# Editing a minibinder against a transcriptional regulator

The target, a transcriptional regulator or one domain of it: MSDVVKVVIGDRLGKGQAVARGVEAAGGVAILIPGMAADLRVGDVMHSEQADLGIAFCGSGGAGALMAANKYGYKVEHHLRSVEAGVTALRNGARVLGFGFLDTEELGRRLVEEYRRLKAEGKT

The starting binder, 92 residues long: SPYNNVDLNKMSNKDYDDLYDYMDEVFEKYDAYELEEPPEEMIERAFAALGYDSSDYAAWMLFRSKGGFYLFGISKGKKIVFGAIPEKEVLQ

Here is the predicted structure of the unmutated complex.
Amino acid sequence: MSDVVKVVIGDRLGKGQAVARGVEAAGGVAILIPGMAADLRVGDVMHSEQADLGIAFCGSGGAGALMAANKYGYKVEHHLRSVEAGVTALRNGARVLGFGFLDTEELGRRLVEEYRRLKAEGKT
Amino acid sequence: SPYNNVDLNKMSNKDYDDLYDYMDEVFEKYDAYELEEPPEEMIERAFAALGYDSSDYAAWMLFRSKGGFYLFGISKGKKIVFGAIPEKEVLQ
Repeated sequence: MSDVVKVVIGDRLGKGQAVARGVEAAGGVAILIPGMAADLRVGDVMHSEQADLGIAFCGSGGAGALMAANKYGYKVEHHLRSVEAGVTALRNGARVLGFGFLDTEELGRRLVEEYRRLKAEGKT
Repeated sequence: SPYNNVDLNKMSNKDYDDLYDYMDEVFEKYDAYELEEPPEEMIERAFAALGYDSSDYAAWMLFRSKGGFYLFGISKGKKIVFGAIPEKEVLQ
């Protein structure tokens, strides 16, 4: 199980479904959190599930990531506005990523691929 | 709303769960949805309506509901707000 990238996603009313499909297409496991507070629960579920990555979406691009950092000490980046910014954040060591509304299959796929590459390099 | 600049560092696990349940209850009861890219002045007005300065906040979510708005915010000082705002305070 340690070889499969486990990704927690805030799915506020379907605003995480496409990224979840992208995670699965890249061979990862997506854990979707429903509800209005989905974004804010990402840290809790990431901690309880021992997940590798957390993805949060909101208008400011960061509320769930900030909650995860405050409660659990995860390294986070927020205010992310592109797939490439997310990939760069992973390279910088962040594991909870706060995006604006960027629920796309490409995002999910690229993050899992990059995490797997980092893990192979011993940088996780 | 009981979430008037509450210190995150003083919240128990139950306090977090209560916040999340309250937010979910608001959504379900009032059919609320998050605005993806509200104009900056709407965010400023929403914070002001609750008695706060938006420049003190590191992150926010603004929700539209029937008859008004809800604002969630996390301050740079690690405090949270979550409150209802009458429509007229935001949409002048």

The target site combines a nonpolar helical surface (Leu40, Ala63, Leu66, Met67) with loops bearing Met36, Cys58 and Phe101. Its charged residues include Arg12, Lys15, Asp39, Arg41, Asp44 and Lys71. The binder meets it with helix 1, the following loop and several strands.

All structures and binding effects here are computed, not measured. Each round is compared with the template, the best design so far.

## Round 1: p.Ile80Pro

With p.Ile80Pro in strand 4, the modelled interface is essentially unchanged. Proline rests against target Met67, which isoleucine only grazed, but binder Leu8 loses target Met67 and Asn70. Gains and losses may cancel, and the starting design remains the template.

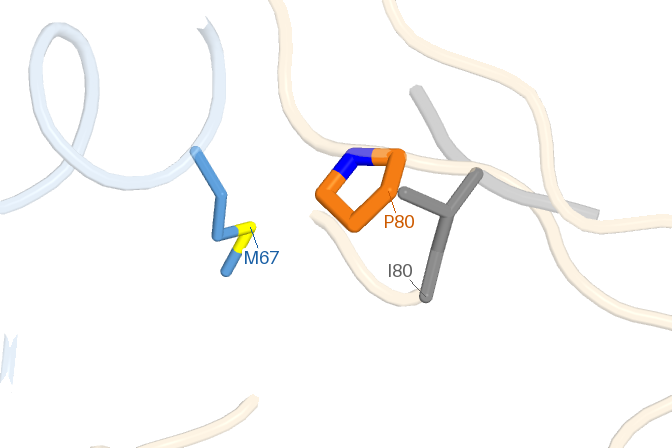
p.Ile80Pro beside target Met67, with the old side chain gray, the new one orange and target residues blue. The close-ups each come from a single predicted structure, whose polar contacts are dashed; a bond that most other predictions lack is treated as absent in the text.

## Round 2: p.Phe27Ile

The helix 1 edit p.Phe27Ile is computed to be neutral. Phenylalanine touches target Leu13 and Met36, while the smaller isoleucine keeps only Met36. The ring's extra reach seems dispensable, though the edit is not adopted.

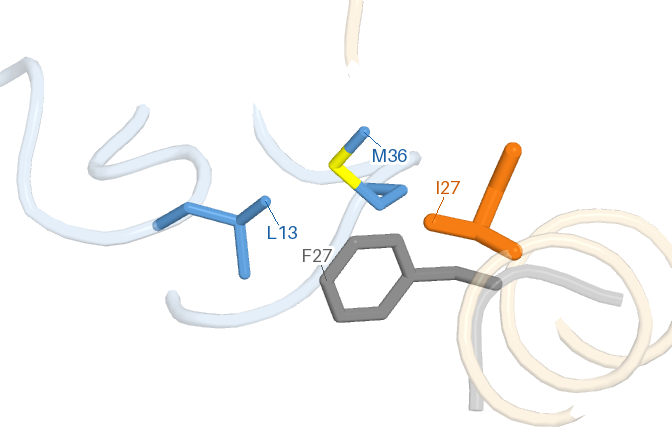
p.Phe27Ile with target Leu13 and Met36.

## Round 3: p.Asn13Asp + p.Ile74Val

The modelled interface improves with p.Asn13Asp + p.Ile74Val, and this becomes the template. In strand 3, valine keeps isoleucine's contacts with target Ala63 and Met67 and adds Leu66. In helix 1, aspartate only skims target Lys71, as asparagine did, but offers a complementary charge. Binder Tyr20 also gains a hydrogen bond to target Asp44. Either a better nonpolar fit or the charge could help, and neither edit is tested alone.

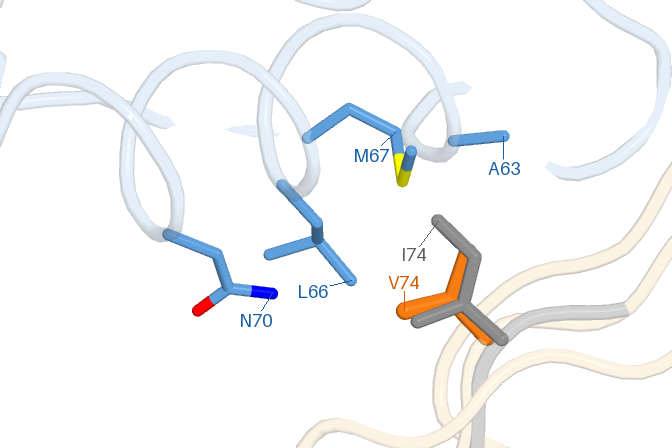
p.Ile74Val among target Ala63, Leu66, Met67 and Asn70.

## Round 4: p.Glu34Tyr + p.Glu36Phe

Under p.Glu34Tyr + p.Glu36Phe, the modelled interface deteriorates sharply. These loop glutamates formed salt bridges with target Arg12 and Lys15, respectively. Tyrosine instead leans on Arg12 and hydrogen-bonds to the target backbone at Cys58 rather than Gly59, while phenylalanine lies against target Phe57, Gly59, Gly100 and Phe101. Aromatic packing apparently cannot replace the charge pairing, although the two losses cannot be weighed separately. The glutamates stay.

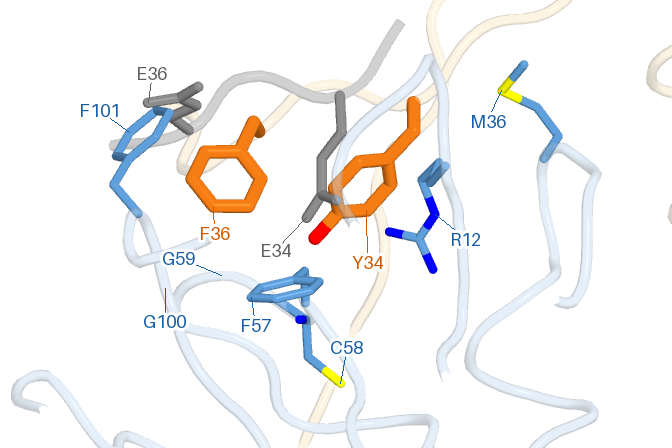
p.Glu34Tyr + p.Glu36Phe with target Arg12, Met36, Phe57, Cys58, Gly59, Gly100 and Phe101.

## Round 5: p.Phe63Leu

In strand 2, p.Phe63Leu makes little computed difference, so the template stands. Phenylalanine lay against target Met36, whereas leucine finds no lasting partner. Binder Phe27 picks up target Arg12 and binder Ala59 picks up target Leu66, which may compensate.

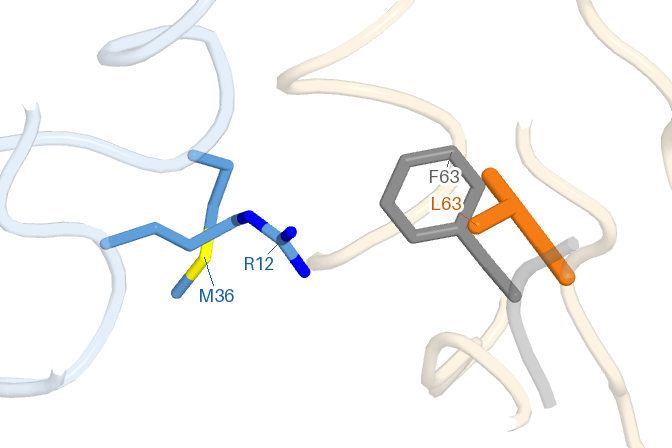
p.Phe63Leu near target Arg12 and Met36.

## Round 6: p.Leu35Lys + p.Ala59Leu

The pair p.Leu35Lys + p.Ala59Leu is computed to be strongly unfavorable and is dropped. Loop position 35 is marginal to the interface with either side chain. In strand 2, alanine sat against target Gly62 and Ala63, and leucine extends to Ser60 and Leu66 too. Meanwhile, binder Glu36 loses its salt bridge to target Lys15. Extra bulk at 59 may displace the binder, or the lysine may disturb the acidic loop.

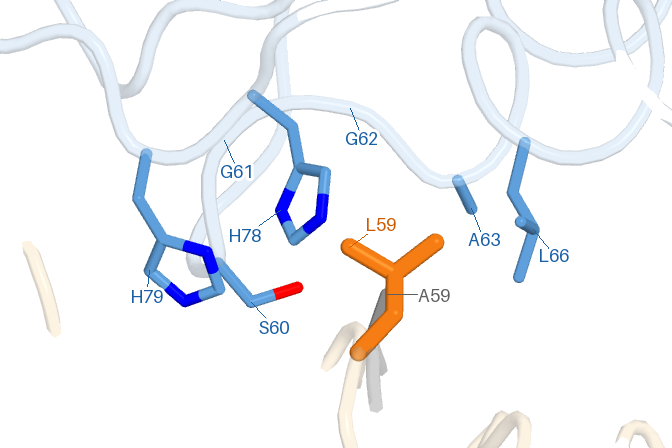
p.Ala59Leu with target Ser60, Gly61, Gly62, Ala63, Leu66, His78 and His79.

## Round 7: p.Leu35Asn

The modelled interface deteriorates with p.Leu35Asn, which is not kept. Leucine merely brushed target Gly59, and asparagine makes no persistent contact, so direct interactions explain little. Leucine may support the loop that presents binder Glu34 and Glu36, a role the lysine of round 6 might also fill poorly.

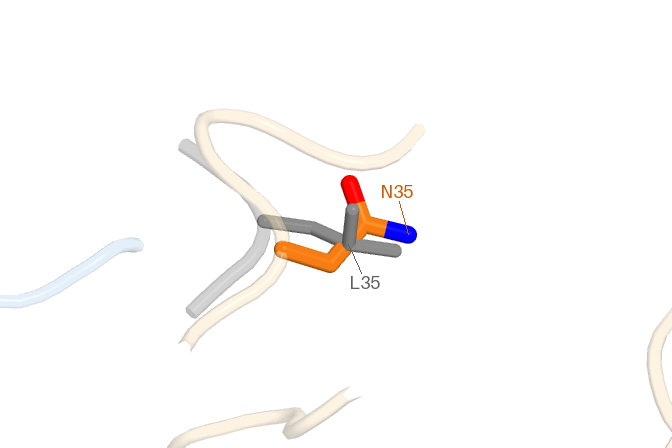
p.Leu35Asn, with no target residue close enough to be drawn.

## Round 8: p.Tyr16Asp

In helix 1, p.Tyr16Asp is computed to be unfavorable. Tyrosine covered target Met67 and Lys71. Aspartate forms a salt bridge with Lys71, but gives up that packing and approaches the equally negative target Asp44. The new ion pair probably cannot pay for both costs, and tyrosine stays.

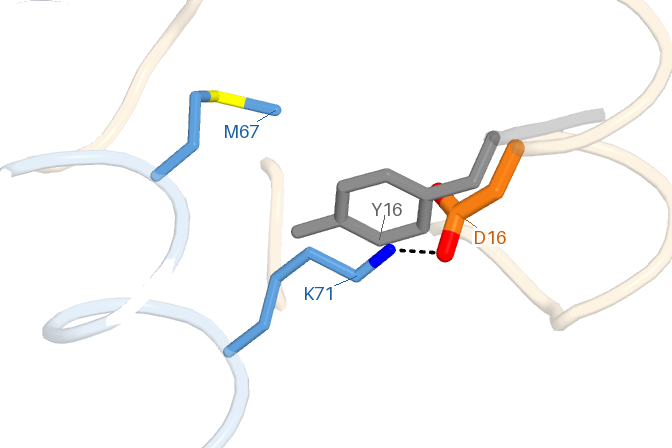
p.Tyr16Asp with target Met67 and Lys71.

## Round 9: p.Leu19Phe

The modelled interface holds level with p.Leu19Phe in helix 1. Leucine hardly reached target Met67, while phenylalanine settles against target Leu40. Binder Val74 loses target Met67, however, so the larger ring seems to redistribute packing without net benefit. The template keeps leucine.

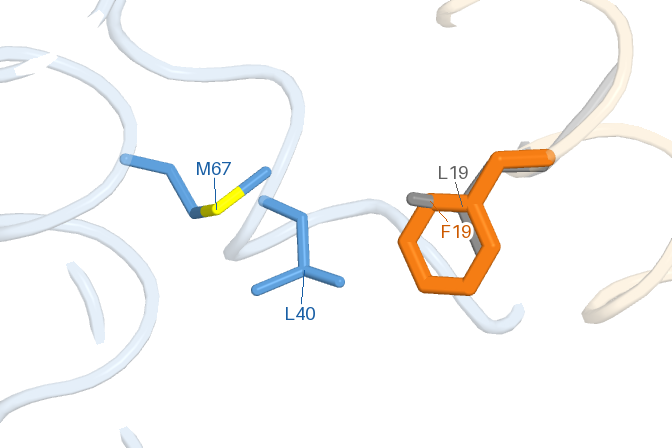
p.Leu19Phe beside target Leu40 and Met67.

## Round 10: p.Tyr33Lys + p.Leu50Ile

Together, p.Tyr33Lys + p.Leu50Ile are computed to be neutral and are set aside. The loop tyrosine only skimmed target Leu13, and lysine has no stable partner. Position 50, in helix 2, is off the interface before and after. Such peripheral locations plausibly explain the tolerance.

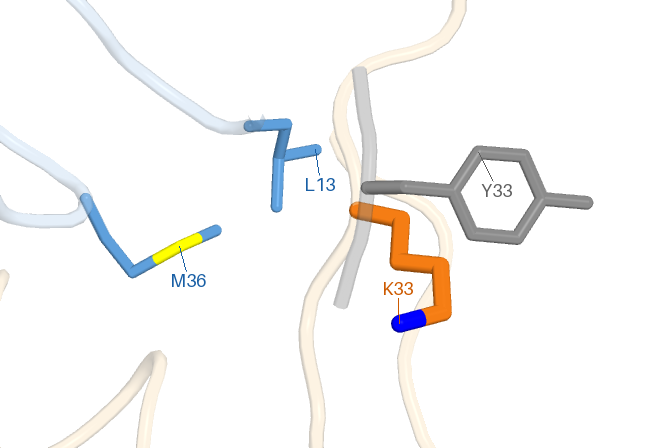
p.Tyr33Lys near target Leu13 and Met36.

## Round 11: p.Leu19Asn

With p.Leu19Asn, the modelled interface deteriorates greatly, and leucine is retained. Asparagine loses only a faint contact with target Met67, yet binder Phe72 also leaves that methionine and the salt bridge from binder Glu36 to target Lys15 disappears. Since phenylalanine was tolerated, position 19 probably needs a hydrophobic side chain to seat helix 1 within the binder.

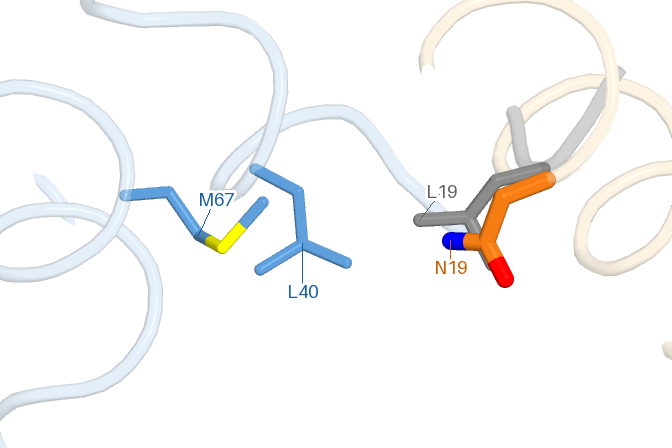
p.Leu19Asn beside target Leu40 and Met67.

## Round 12: p.Met61Gln

The strand 2 edit p.Met61Gln is computed to be favorable and enters the template. Methionine contacted target Leu40, Cys58 and Ala63. Glutamine gives up Leu40, keeps the others and hydrogen-bonds to target Asp39. A similarly long side chain with an amide tip likely suits this partly polar spot. Binder Tyr20 trades its hydrogen bond with target Asp44 for contact with Met67, so that bond appears optional.

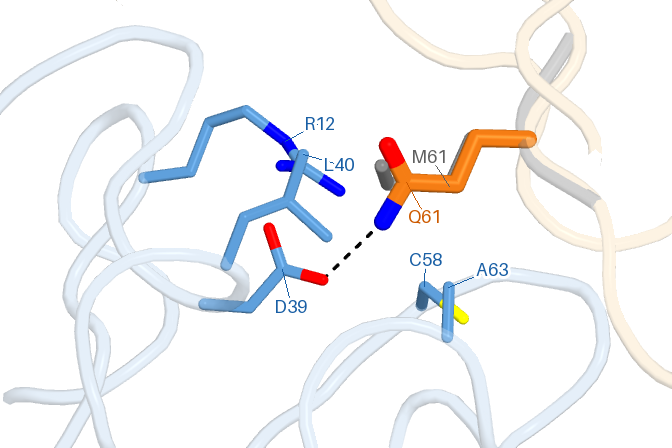
p.Met61Gln among target Arg12, Asp39, Leu40, Cys58 and Ala63.

## Round 13: p.Leu8Gln

No clear change in the modelled interface follows p.Leu8Gln, in the N-terminal loop. Leucine touched target Met67 and Asn70. Glutamine leaves Met67 but stays against Asn70 and hydrogen-bonds to it. This looks like an even exchange of nonpolar for polar contact, and the template is unaltered.

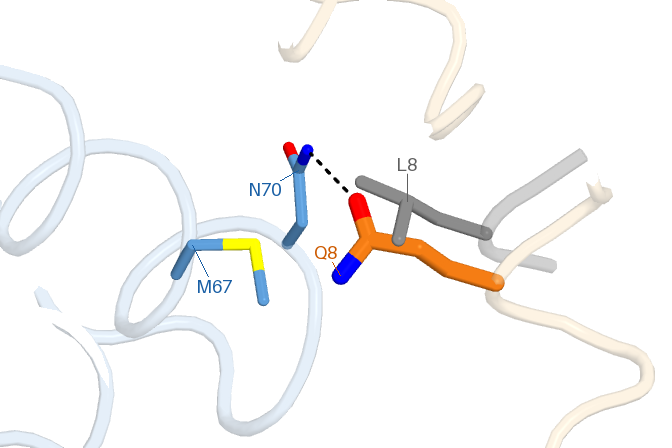
p.Leu8Gln with target Met67 and Asn70.

## Round 14: p.Ala32Pro

The loop edit p.Ala32Pro is computed to be unfavorable and is discarded. Proline presses against target Met36, which alanine scarcely met, while binder Tyr20 switches from target Met67 back to Asp44. These contacts do not clearly explain the result. Proline's constrained backbone may suit the loop poorly.

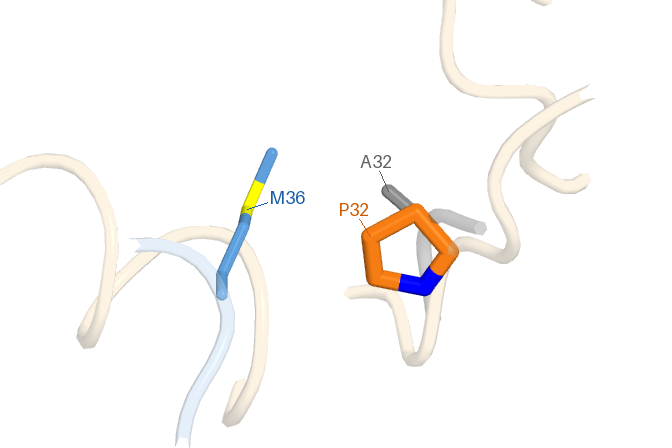
p.Ala32Pro next to target Met36.

## Round 15: p.Tyr20Ile

The modelled interface deteriorates when p.Tyr20Ile is made in helix 1. Tyrosine spanned target Ala37, Leu40, Arg41 and Met67 and hydrogen-bonded to the Leu40 backbone. Isoleucine retains only side-chain packing with Leu40 and Arg41. It seems too short for this space and has no hydrogen-bonding tip, so tyrosine remains.

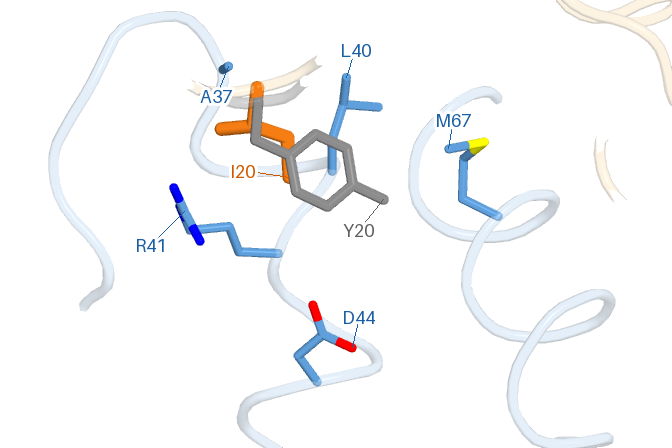
p.Tyr20Ile with target Ala37, Leu40, Arg41, Asp44 and Met67.

## Round 16: p.Phe27Leu

With p.Phe27Leu, the modelled interface improves, giving a new template. Leucine keeps phenylalanine's contact with target Met36 and loses Leu13, just as the neutral isoleucine did in round 2, so contacts do not explain the gain. Leucine generally suits helices better than beta-branched isoleucine and may fit more comfortably than the ring, though the template has also changed since that round.

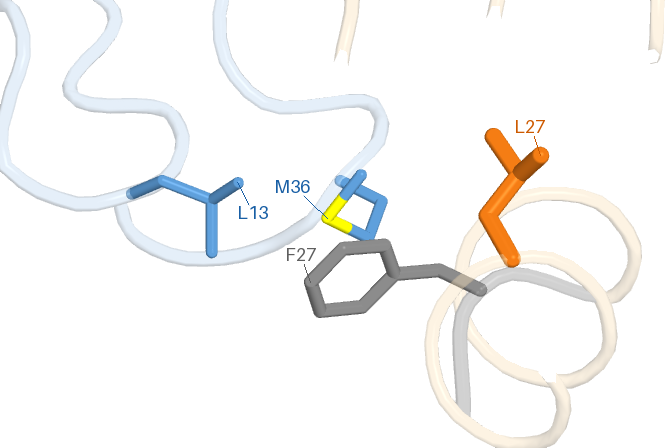
p.Phe27Leu with target Leu13 and Met36.

## Round 17: p.Tyr20Arg

The edit p.Tyr20Arg is computed to be unfavorable and is not adopted. Arginine preserves tyrosine's contacts with target Ala37, Leu40 and Arg41, including the backbone hydrogen bond, and adds a salt bridge to Asp44. However, it loses target Met67 and brings positive charge near Arg41 and Lys71. Both replacements at position 20 abandon Met67, as does binder Phe72 each time, suggesting that tyrosine helps organize this nonpolar cluster.

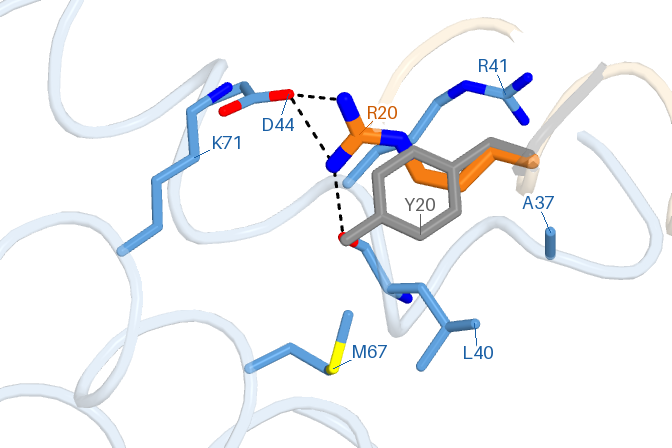
p.Tyr20Arg with target Ala37, Leu40, Arg41, Asp44, Met67 and Lys71.

## Round 18: p.Ala59Leu + p.Phe63Tyr

The modelled interface deteriorates severely with p.Ala59Leu + p.Phe63Tyr, both in strand 2, and the template is kept. Leucine adds target Leu66 to alanine's contact with Ala63. Tyrosine keeps target Met36 and hydrogen-bonds to Arg12, which phenylalanine simply lay against. Yet binder Gln61 and Phe72 lose target Ala63, and binder Ala58 loses its backbone hydrogen bond to target His79. Leucine may wedge the surfaces apart, which would also fit round 6, but it is never tested alone.

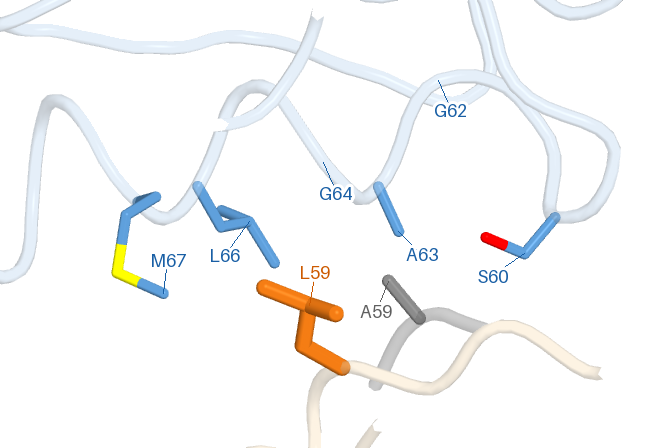
p.Ala59Leu with target Ser60, Gly62, Ala63, Gly64, Leu66 and Met67.

## The final design

The best design is the round 16 template, carrying p.Asn13Asp + p.Phe27Leu + p.Met61Gln + p.Ile74Val: SPYNNVDLNKMSDKDYDDLYDYMDEVLEKYDAYELEEPPEEMIERAFAALGYDSSDYAAWQLFRSKGGFYLFGVSKGKKIVFGAIPEKEVLQ

Its interface is predicted with confidence and is computed to be far more favorable than the starting one. In this model, binder Asp13 forms a salt bridge with target Lys71.

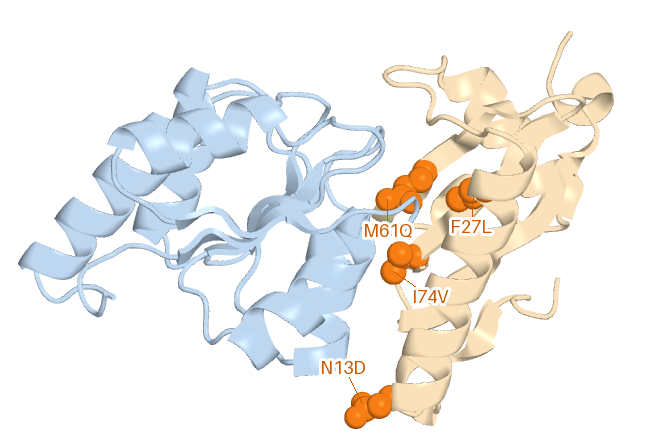
The final complex, with the target pale blue, the binder pale orange and side chains that differ from the start as orange spheres.

## What this target wants from a binder

The predictions favor nonpolar coverage of target Leu40, Ala63, Leu66 and Met67, supplied by binder Tyr16, Tyr20, Phe72 and Val74. Both tyrosines fare better than the replacements tried. Leucine is preferred at binder position 27, against target Met36, and glutamine at 61, where it can reach target Asp39.

Around that core, the models pair binder acids with target bases: Glu34 with Arg12, Glu36 with Lys15, Asp21 and Asp24 with Arg41, and Asp13 with Lys71. The glutamate pair has the clearest support, while Asp21 and Asp24 are untested.

The predictions also favor keeping binder positions 19 and 35 hydrophobic despite their scant target contact and, more tentatively, keeping 59 small. They argue against proline at 32, aromatics in place of both loop glutamates, and trading either helix 1 tyrosine for a salt bridge.